The target is an integrating conjugative element protein of the PFL_4669 family, or possibly one domain of it. Its site combines a long loop with neighboring helical surfaces, and the binder is a nanobody.

Target sequence: MADSEEKRTGSLHSELKIELHSHYAIGLWQGRRVEKDEDGTVVKSAIIGMPHFLNKASLINQDSLKDNPIADAAMLGMEDKLTAANSNMQALIESIGKNMQWLPKGATLSEATVSEPLDIRVYSNTPLGYRCVFLLLGFDQFARLVLQAAHYGLISRQQRYDKLSDGSRLVREIYGCAMRYRSVAVSRLDAIENNSVWQQAISEFGEPDTAVLLGTRRSIFSPPIDESSTSFLRMRDISSSLPEILTSPSSD

Starting nanobody: QVQLQESGGGLVQPGGSLRLSCAASGYTIRDSVMNWVRQAPGEGREWVSGIAEFGDDTYYADSVKGRFTIARDNVKNTLYLLMDSLKSDDTAVYYCARVQSSGVSKSYKTYWGQGTQVTVSS

Here is the predicted structure of the unmutated complex.
Amino acid sequence: MADSEEKRTGSLHSELKIELHSHYAIGLWQGRRVEKDEDGTVVKSAIIGMPHFLNKASLINQDSLKDNPIADAAMLGMEDKLTAANSNMQALIESIGKNMQWLPKGATLSEATVSEPLDIRVYSNTPLGYRCVFLLLGFDQFARLVLQAAHYGLISRQQRYDKLSDGSRLVREIYGCAMRYRSVAVSRLDAIENNSVWQQAISEFGEPDTAVLLGTRRSIFSPPIDESSTSFLRMRDISSSLPEILTSPSSD
Amino acid sequence: QVQLQESGGGLVQPGGSLRLSCAASGYTIRDSVMNWVRQAPGEGREWVSGIAEFGDDTYYADSVKGRFTIARDNVKNTLYLLMDSLKSDDTAVYYCARVQSSGVSKSYKTYWGQGTQVTVSS
Repeated sequence: MADSEEKRTGSLHSELKIELHSHYAIGLWQGRRVEKDEDGTVVKSAIIGMPHFLNKASLINQDSLKDNPIADAAMLGMEDKLTAANSNMQALIESIGKNMQWLPKGATLSEATVSEPLDIRVYSNTPLGYRCVFLLLGFDQFARLVLQAAHYGLISRQQRYDKLSDGSRLVREIYGCAMRYRSVAVSRLDAIENNSVWQQAISEFGEPDTAVLLGTRRSIFSPPIDESSTSFLRMRDISSSLPEILTSPSSD
Repeated sequence: QVQLQESGGGLVQPGGSLRLSCAASGYTIRDSVMNWVRQAPGEGREWVSGIAEFGDDTYYADSVKGRFTIARDNVKNTLYLLMDSLKSDDTAVYYCARVQSSGVSKSYKTYWGQGTQVTVSS
């Protein structure tokens, strides 16, 4: 039986086709450069866009494949934030749906937004990439409902602005997490040896959470880990705890 | 409507440090691009630093990189400029500027504070 081999042969890629129907979601997909006025004052901050996010997600995945505990921490953090952001986006969609309950029986609303959809073929070599694409699709759905509600007077102009800002923030905060990641060539072997490579990495990024370092907490999308390094670190951690427990520390 | 009030300026010796504050009222700064701009006597305005409306992306003029830090406290609705290793060339009136934008919209409007004087001299 080669069922798993058949599914994996020649394909490290997944392809997804999406449509974006609001200019707000299209803008978040495309991104933008920072804009300054004639005096150099920043008037629009940069938005990296989804393609750059997907590249960063791929970089985190590649570093995690090299037994890099800093990348593992970043991947877990990204998954945790994406899970919360998707939950919050669903709550926003449900909330605007309640505003739409005021539609009279027999009323059918036309689309309030008019633009040609942006048709995109999406590729990501990590599930975390697709999770962010799904978040943006959720925002597109939310934005369209908000614009529709505003067009038919079900919410005010200020409510439209606030709701679009709230939804946009959910996506842009995920982009910001990716931008804070910087790749460093470090592994759990460096942590075991406590060598200069490890010391430089943790001085720059901080020491990863102990559970992440030991491999006891990982993103469900993390690649397989070589257990030899994590087994050694776990035994070292147990040994550190035993003297403290057995000696019943009495220092105040 | 929006009021921006700078404070924390003063006289300091070269190599010294100051923290400027810009308190905002009437609007929250959470969703605004915020900037520090300075003007020395007899000169035009010089952009110093900016901070994005989302995330914590920060921008610095080359003349202040590594010495100044911009920060925002959304709970206190206050923008900060932490200035270290001050030089005589940093002497200026420092203004806080709020840029109101609707995210991906093309339109924006800039609101200015009253300024606070920073003087660096022996």

Numbering runs sequentially along each chain and follows no antibody scheme. The structures are computed models, and every effect on binding is predicted from them rather than measured.

At the start, binder V33, N35, W47 and Y59 gather around V42 in the target's loop, while CDR3 residues V99 and Y108 rest against target V43. Binder D31 pairs with R169 on a target helix, and binder E53 bridges target R32 and R172.

With A52H in CDR2, the predicted association with the target seems to deteriorate. The alanine only grazes target S45. Histidine packs against it, but binder Y59 loses its contacts with target V34 and V42 and its hydrogen bond to the A46 backbone. The larger ring probably crowds the tyrosine off the loop, and the starting sequence remains the working design.

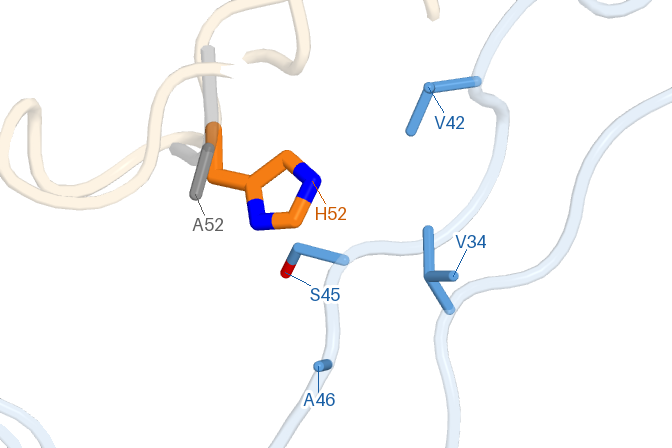
A52H is shown with the old side chain in gray, the new one in orange, and target V34, V42, S45 and A46 in blue. Dashes in these pictures mark polar contacts in a single prediction; the discussion ignores those that don't recur across predictions.

For K106D/S107W in CDR3, the computed call on binding is neutral. Binder K106 merely brushes target K44, whereas aspartate forms a salt bridge with it. Neither serine nor tryptophan at 107 finds a steady partner. The new charge pair may earn little more than it costs to strip away water, and the variant is set aside.

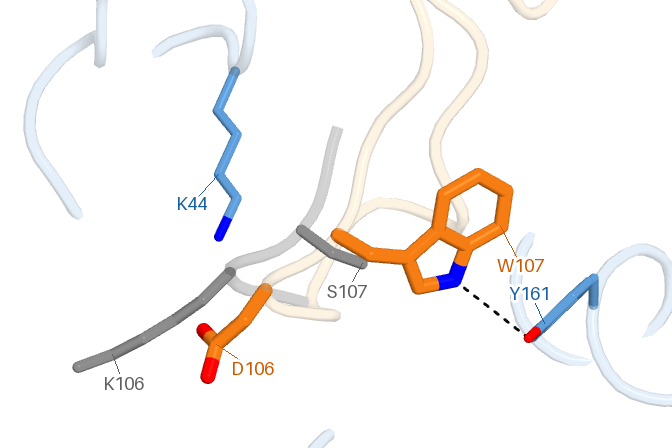
K106D/S107W is shown with target K44 and Y161.

Taken on its own, V104G appears binding-neutral in the model. Removing this CDR3 side chain gives up packing against target Y24 and G27, and binder G103 loses its backbone hydrogen bond to target R32. The contacts do not explain why these losses cost so little. The working design keeps its valine.

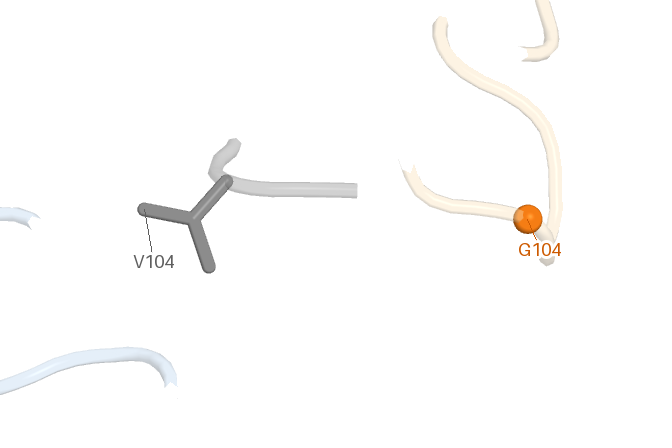
V104G is shown with the earlier binder superimposed on the variant's pose.

With G103I, the modelled association seems to improve. Glycine offers only its backbone hydrogen bond to target R32, while isoleucine lies against Y24, G27 and L28 on a target helix. Covering this largely nonpolar patch is the likely benefit. Elsewhere, binder V33 gains contact with target K44, binder E53 packs against target R172, and binder S101 hydrogen-bonds to the target's V43 backbone. G103I enters the working design.

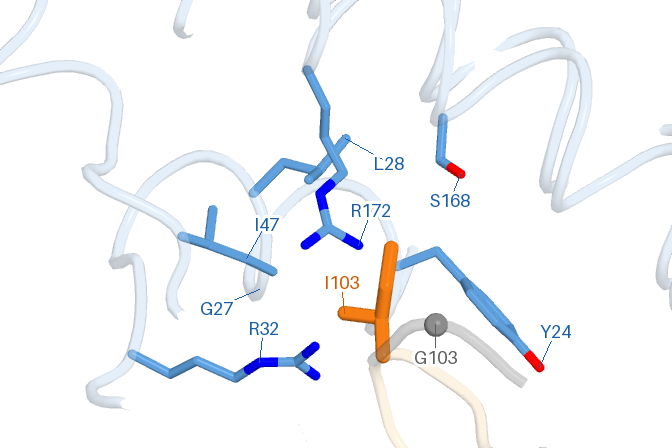
G103I is shown among target Y24, G27, L28 and R32.

The predicted effect of E53D in CDR2 is neutral. The shorter acid keeps the salt bridge to target R172 and the hydrogen bond to S45, but loses the bridge to R32 and the packing against R172. Binder D31 meanwhile gains a backbone hydrogen bond to target Y161. A carboxylate that reaches one arginine may be enough here. Glutamate stays.

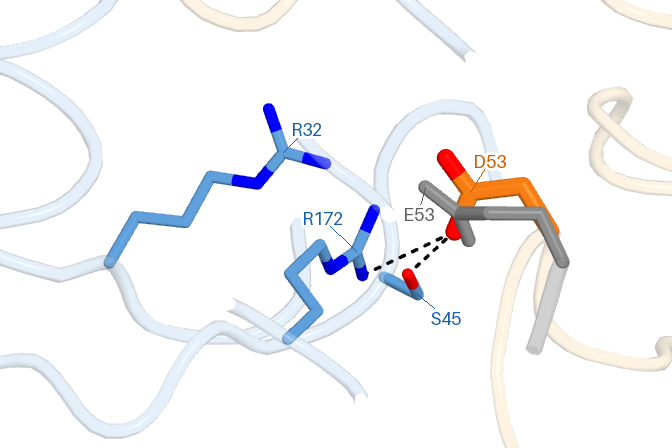
E53D is shown with target R32, S45 and R172.

By itself, N35Y in CDR1 is predicted to disfavor binding. Asparagine touches target T41 and V42 and hydrogen-bonds to the V42 backbone, but tyrosine retains only the T41 contact. Binder framework residue W47 also comes away from target G40 and V42, and a few new contacts from binder V33 and E53 do not compensate. I suspect the ring is too bulky for a place where a small amide meets the loop's main chain, and the working design keeps N35.

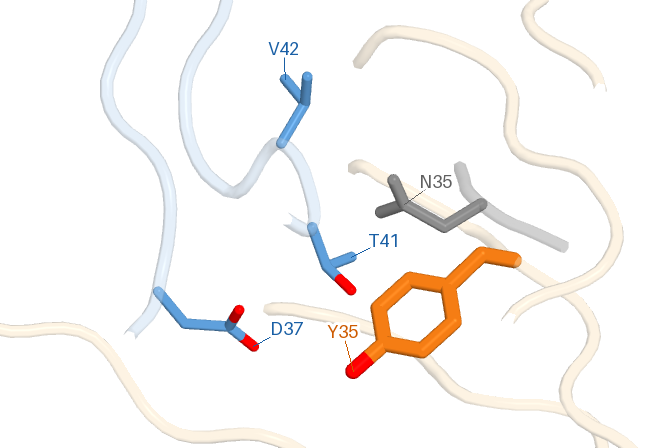
N35Y is shown beside target D37, T41 and V42.

With N35D/Y59I, the predicted association deteriorates sharply, and the pair is dropped. The nanobody cannot be placed reliably, so there are no new contacts to read. Both original residues hold target V42 and hydrogen-bond to the loop's backbone. Aspartate lacks the amide's hydrogen-bond donor, and isoleucine lacks the tyrosine's ring and hydroxyl, so either replacement could be responsible.

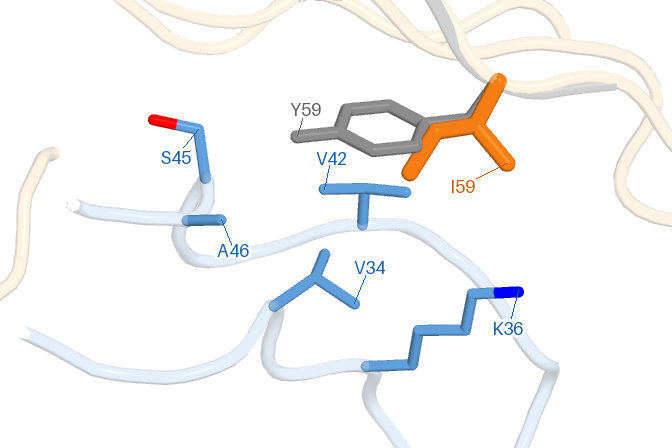
Y59I is shown with target V34, V42, S45 and A46, with the variant laid onto the earlier design's pose.

For V99I/S101T in CDR3, the computed verdict is neutral. Isoleucine sits against target V43 just as valine does. Threonine preserves the serine's contact with target K44 but loses its hydrogen bond to the V43 backbone, while binder I103 gains a backbone hydrogen bond to target K44. This looks like an even trade, and neither replacement is kept.

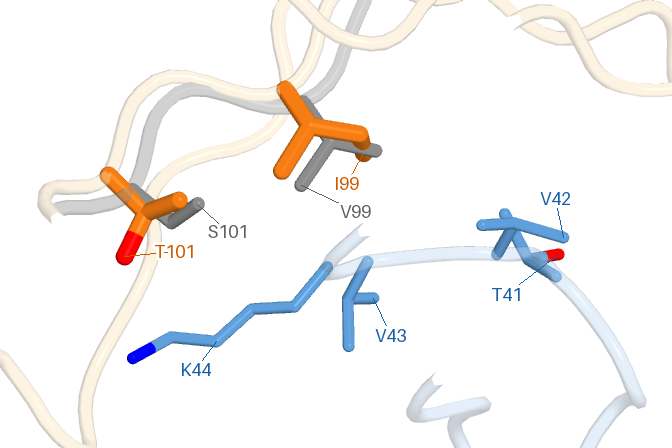
V99I/S101T is shown along target T41, V42, V43 and K44.

Taken as a pair, F54G/S102D appears to favor binding in the model. In CDR2, the phenylalanine's packing against target R172 is lost, and glycine only skims R169 and E173. In CDR3, aspartate keeps the serine's backbone hydrogen bond to target K44 and adds both packing and a hydrogen bond with Y24. Binder V33 also reaches target V43, and binder E53 bonds to the target's S45 backbone. A carboxylate suits a tyrosine hydroxyl, and glycine may let CDR2 settle, but their contributions cannot be separated. Both join G103I in the working design.

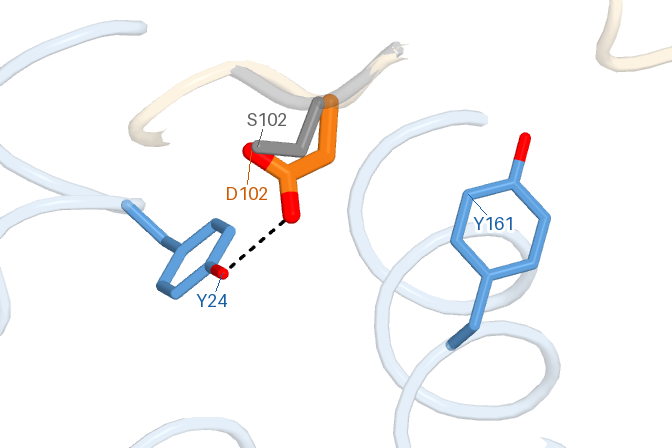
S102D is shown with target Y24 and Y161.

With Y27F in CDR1, the modelled association seems to hold. In the working design, this tyrosine lies against target Y161 and hydrogen-bonds to it, whereas phenylalanine makes no lasting contact. That interaction apparently contributes little, though with nothing gained the tyrosine stays.

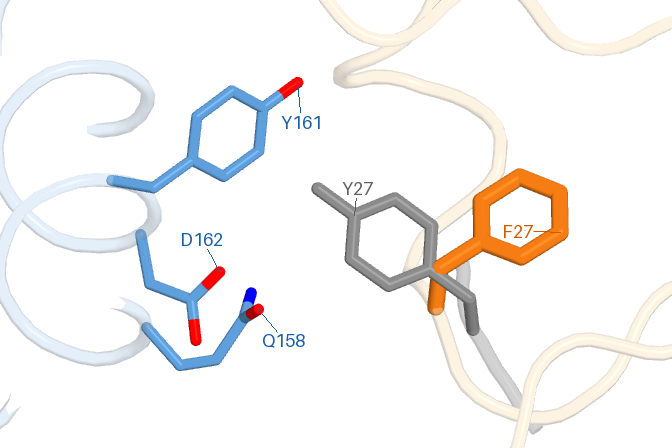
Y27F is shown with target Q158, Y161 and D162.

The prediction for G55V in CDR2 is favorable. Glycine has no steady partner, while valine rests against R172 and E173 on a target helix. Both target residues are charged, but their methylene groups offer a surface that a small hydrophobic side chain can cover. This presumably outweighs the packing lost between binder V33 and target K44, and between binder E53 and target R172. G55V is carried forward.

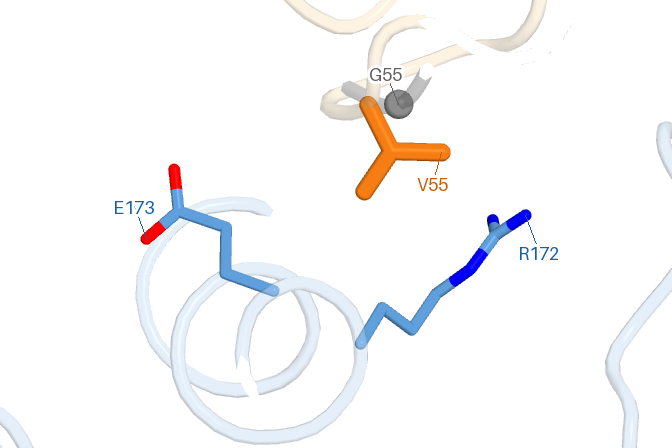
G55V is shown beside target R172 and E173.

Taken together, S32I/Y59R is predicted to disfavor binding strongly, and it is discarded. The model finds no dependable placement for this variant. Beforehand, binder S32 hardly reaches target Y161, while binder Y59 covers target V34, V42 and S45 and bonds to the A46 backbone. Putting a flexible, charged side chain against those valines is the more obvious suspect, although the isoleucine could also contribute.

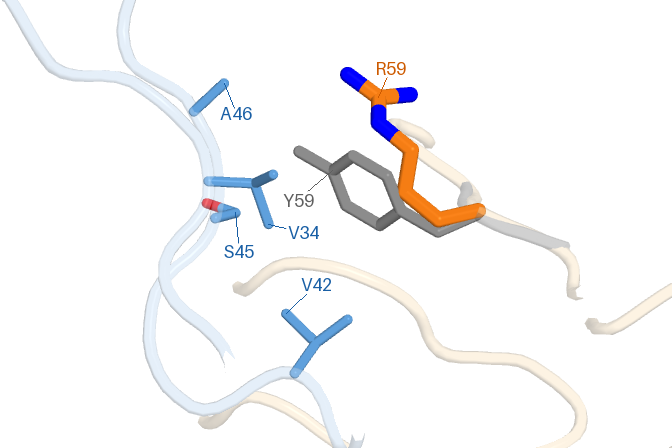
Y59R is shown with target V34, V42, S45 and A46, with the variant superimposed on the earlier design's pose.

With Q100R in CDR3, the computed association seems unchanged. Arginine keeps the glutamine's packing against target Y161 and adds a hydrogen bond to Q158. The bond may only just repay the cost of ordering a long side chain, and the working design retains Q100.

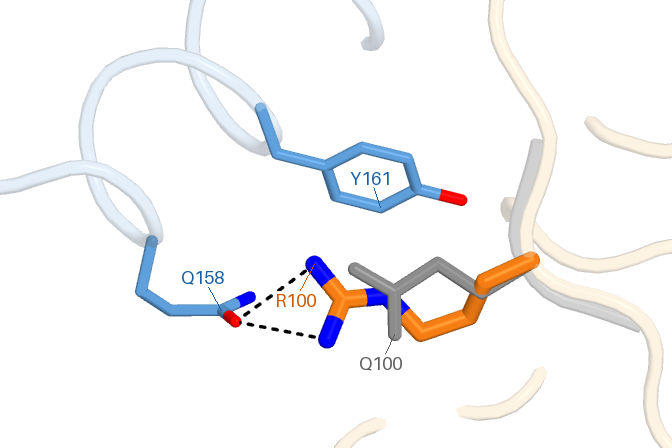
Q100R is shown with target Q158 and Y161.

For N35F/I103P, the predicted call is strongly unfavorable, and neither replacement is kept. No trustworthy arrangement of the complex emerges. Phenylalanine cannot reproduce the asparagine's side-chain hydrogen bond to the target's V42 backbone. Proline constrains CDR3 and may disturb the packing that isoleucine makes with target Y24 and L28. Two parts of the interface change at once, so the loss cannot be assigned to either.

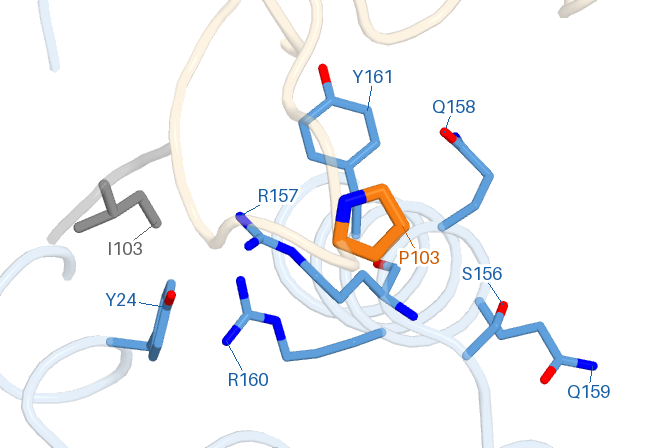
I103P is shown with target Y24, Q158 and Y161, with the variant laid onto the earlier design's pose.

On its own, I103L appears binding-neutral in the prediction. Leucine covers target Y24 and L28 as isoleucine does, suggesting that this patch needs aliphatic bulk more than a particular branching pattern. Isoleucine stays.

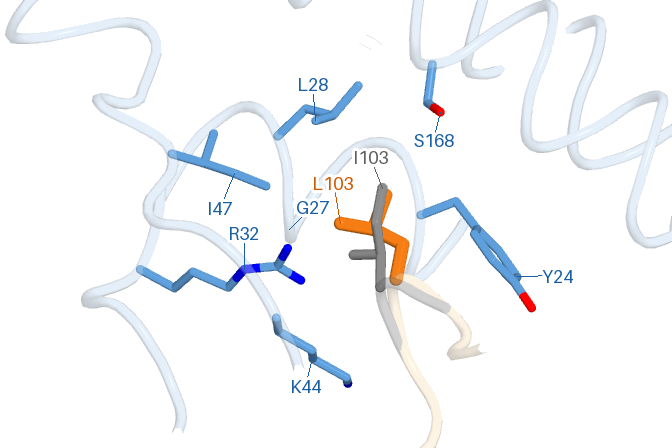
I103L is shown among target Y24, G27, L28 and R32.

With S32R/E53R, the predicted association deteriorates greatly. The arginine at binder position 32 turns a glancing contact with target Y161 into packing and forms a salt bridge with D162. At binder position 53, however, the salt bridges to target R32 and R172 and the hydrogen bonds to S45 vanish, leaving a positive charge near R172. The nanobody shifts, and its V33 loses target V43. Charge reversal is the likeliest cause, though it is not tested alone, and the variant is dropped.

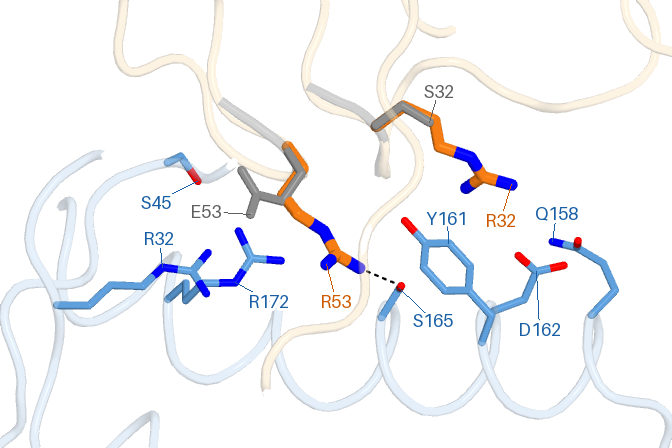
S32R/E53R is shown with target R32, S45, Y161, D162 and R172.

The best design overall is therefore F54G/G55V/S102D/G103I. Its predicted binding is far better than that of the start, and its interface is modelled with confidence.

Final nanobody: QVQLQESGGGLVQPGGSLRLSCAASGYTIRDSVMNWVRQAPGEGREWVSGIAEGVDDTYYADSVKGRFTIARDNVKNTLYLLMDSLKSDDTAVYYCARVQSDIVSKSYKTYWGQGTQVTVSS

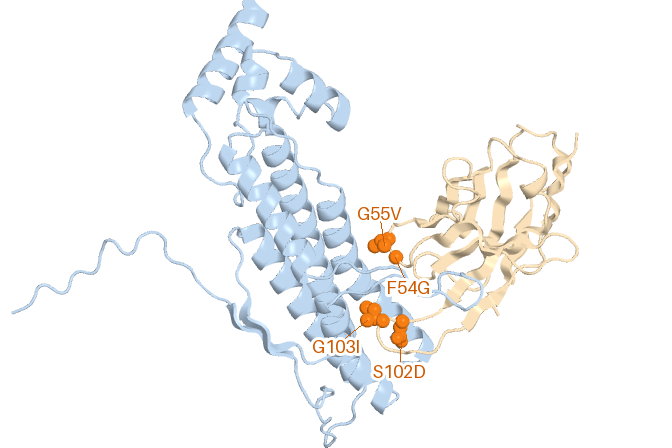
The final complex is shown with the target in pale blue, the binder in pale orange, and the side chains that differ from the start as orange spheres.

The predictions favor a binder that holds the target's loop closely while covering the adjacent helices. On the loop, that means a small amide at binder position 35 and tyrosine at 59, each bonding to the target backbone, with binder V33 and W47 completing the packing around target V42. Binder position 53 is best left acidic, facing the target's arginines, and either glutamate or aspartate serves.

On the helices, the predictions favor isoleucine or leucine at binder position 103 against target Y24 and L28, and valine at binder position 55 against target R172 and E173. Binder D102, which bonds to target Y24, is favored in combination with glycine at binder position 54. Extra polar contacts from binder positions 100 and 106 bring no evident predicted gain. The models argue against bulky rings at binder positions 35 and 52 and, on the less direct evidence of paired replacements, against removing the binder's Y59, putting proline at 103 or placing a positive charge at 53.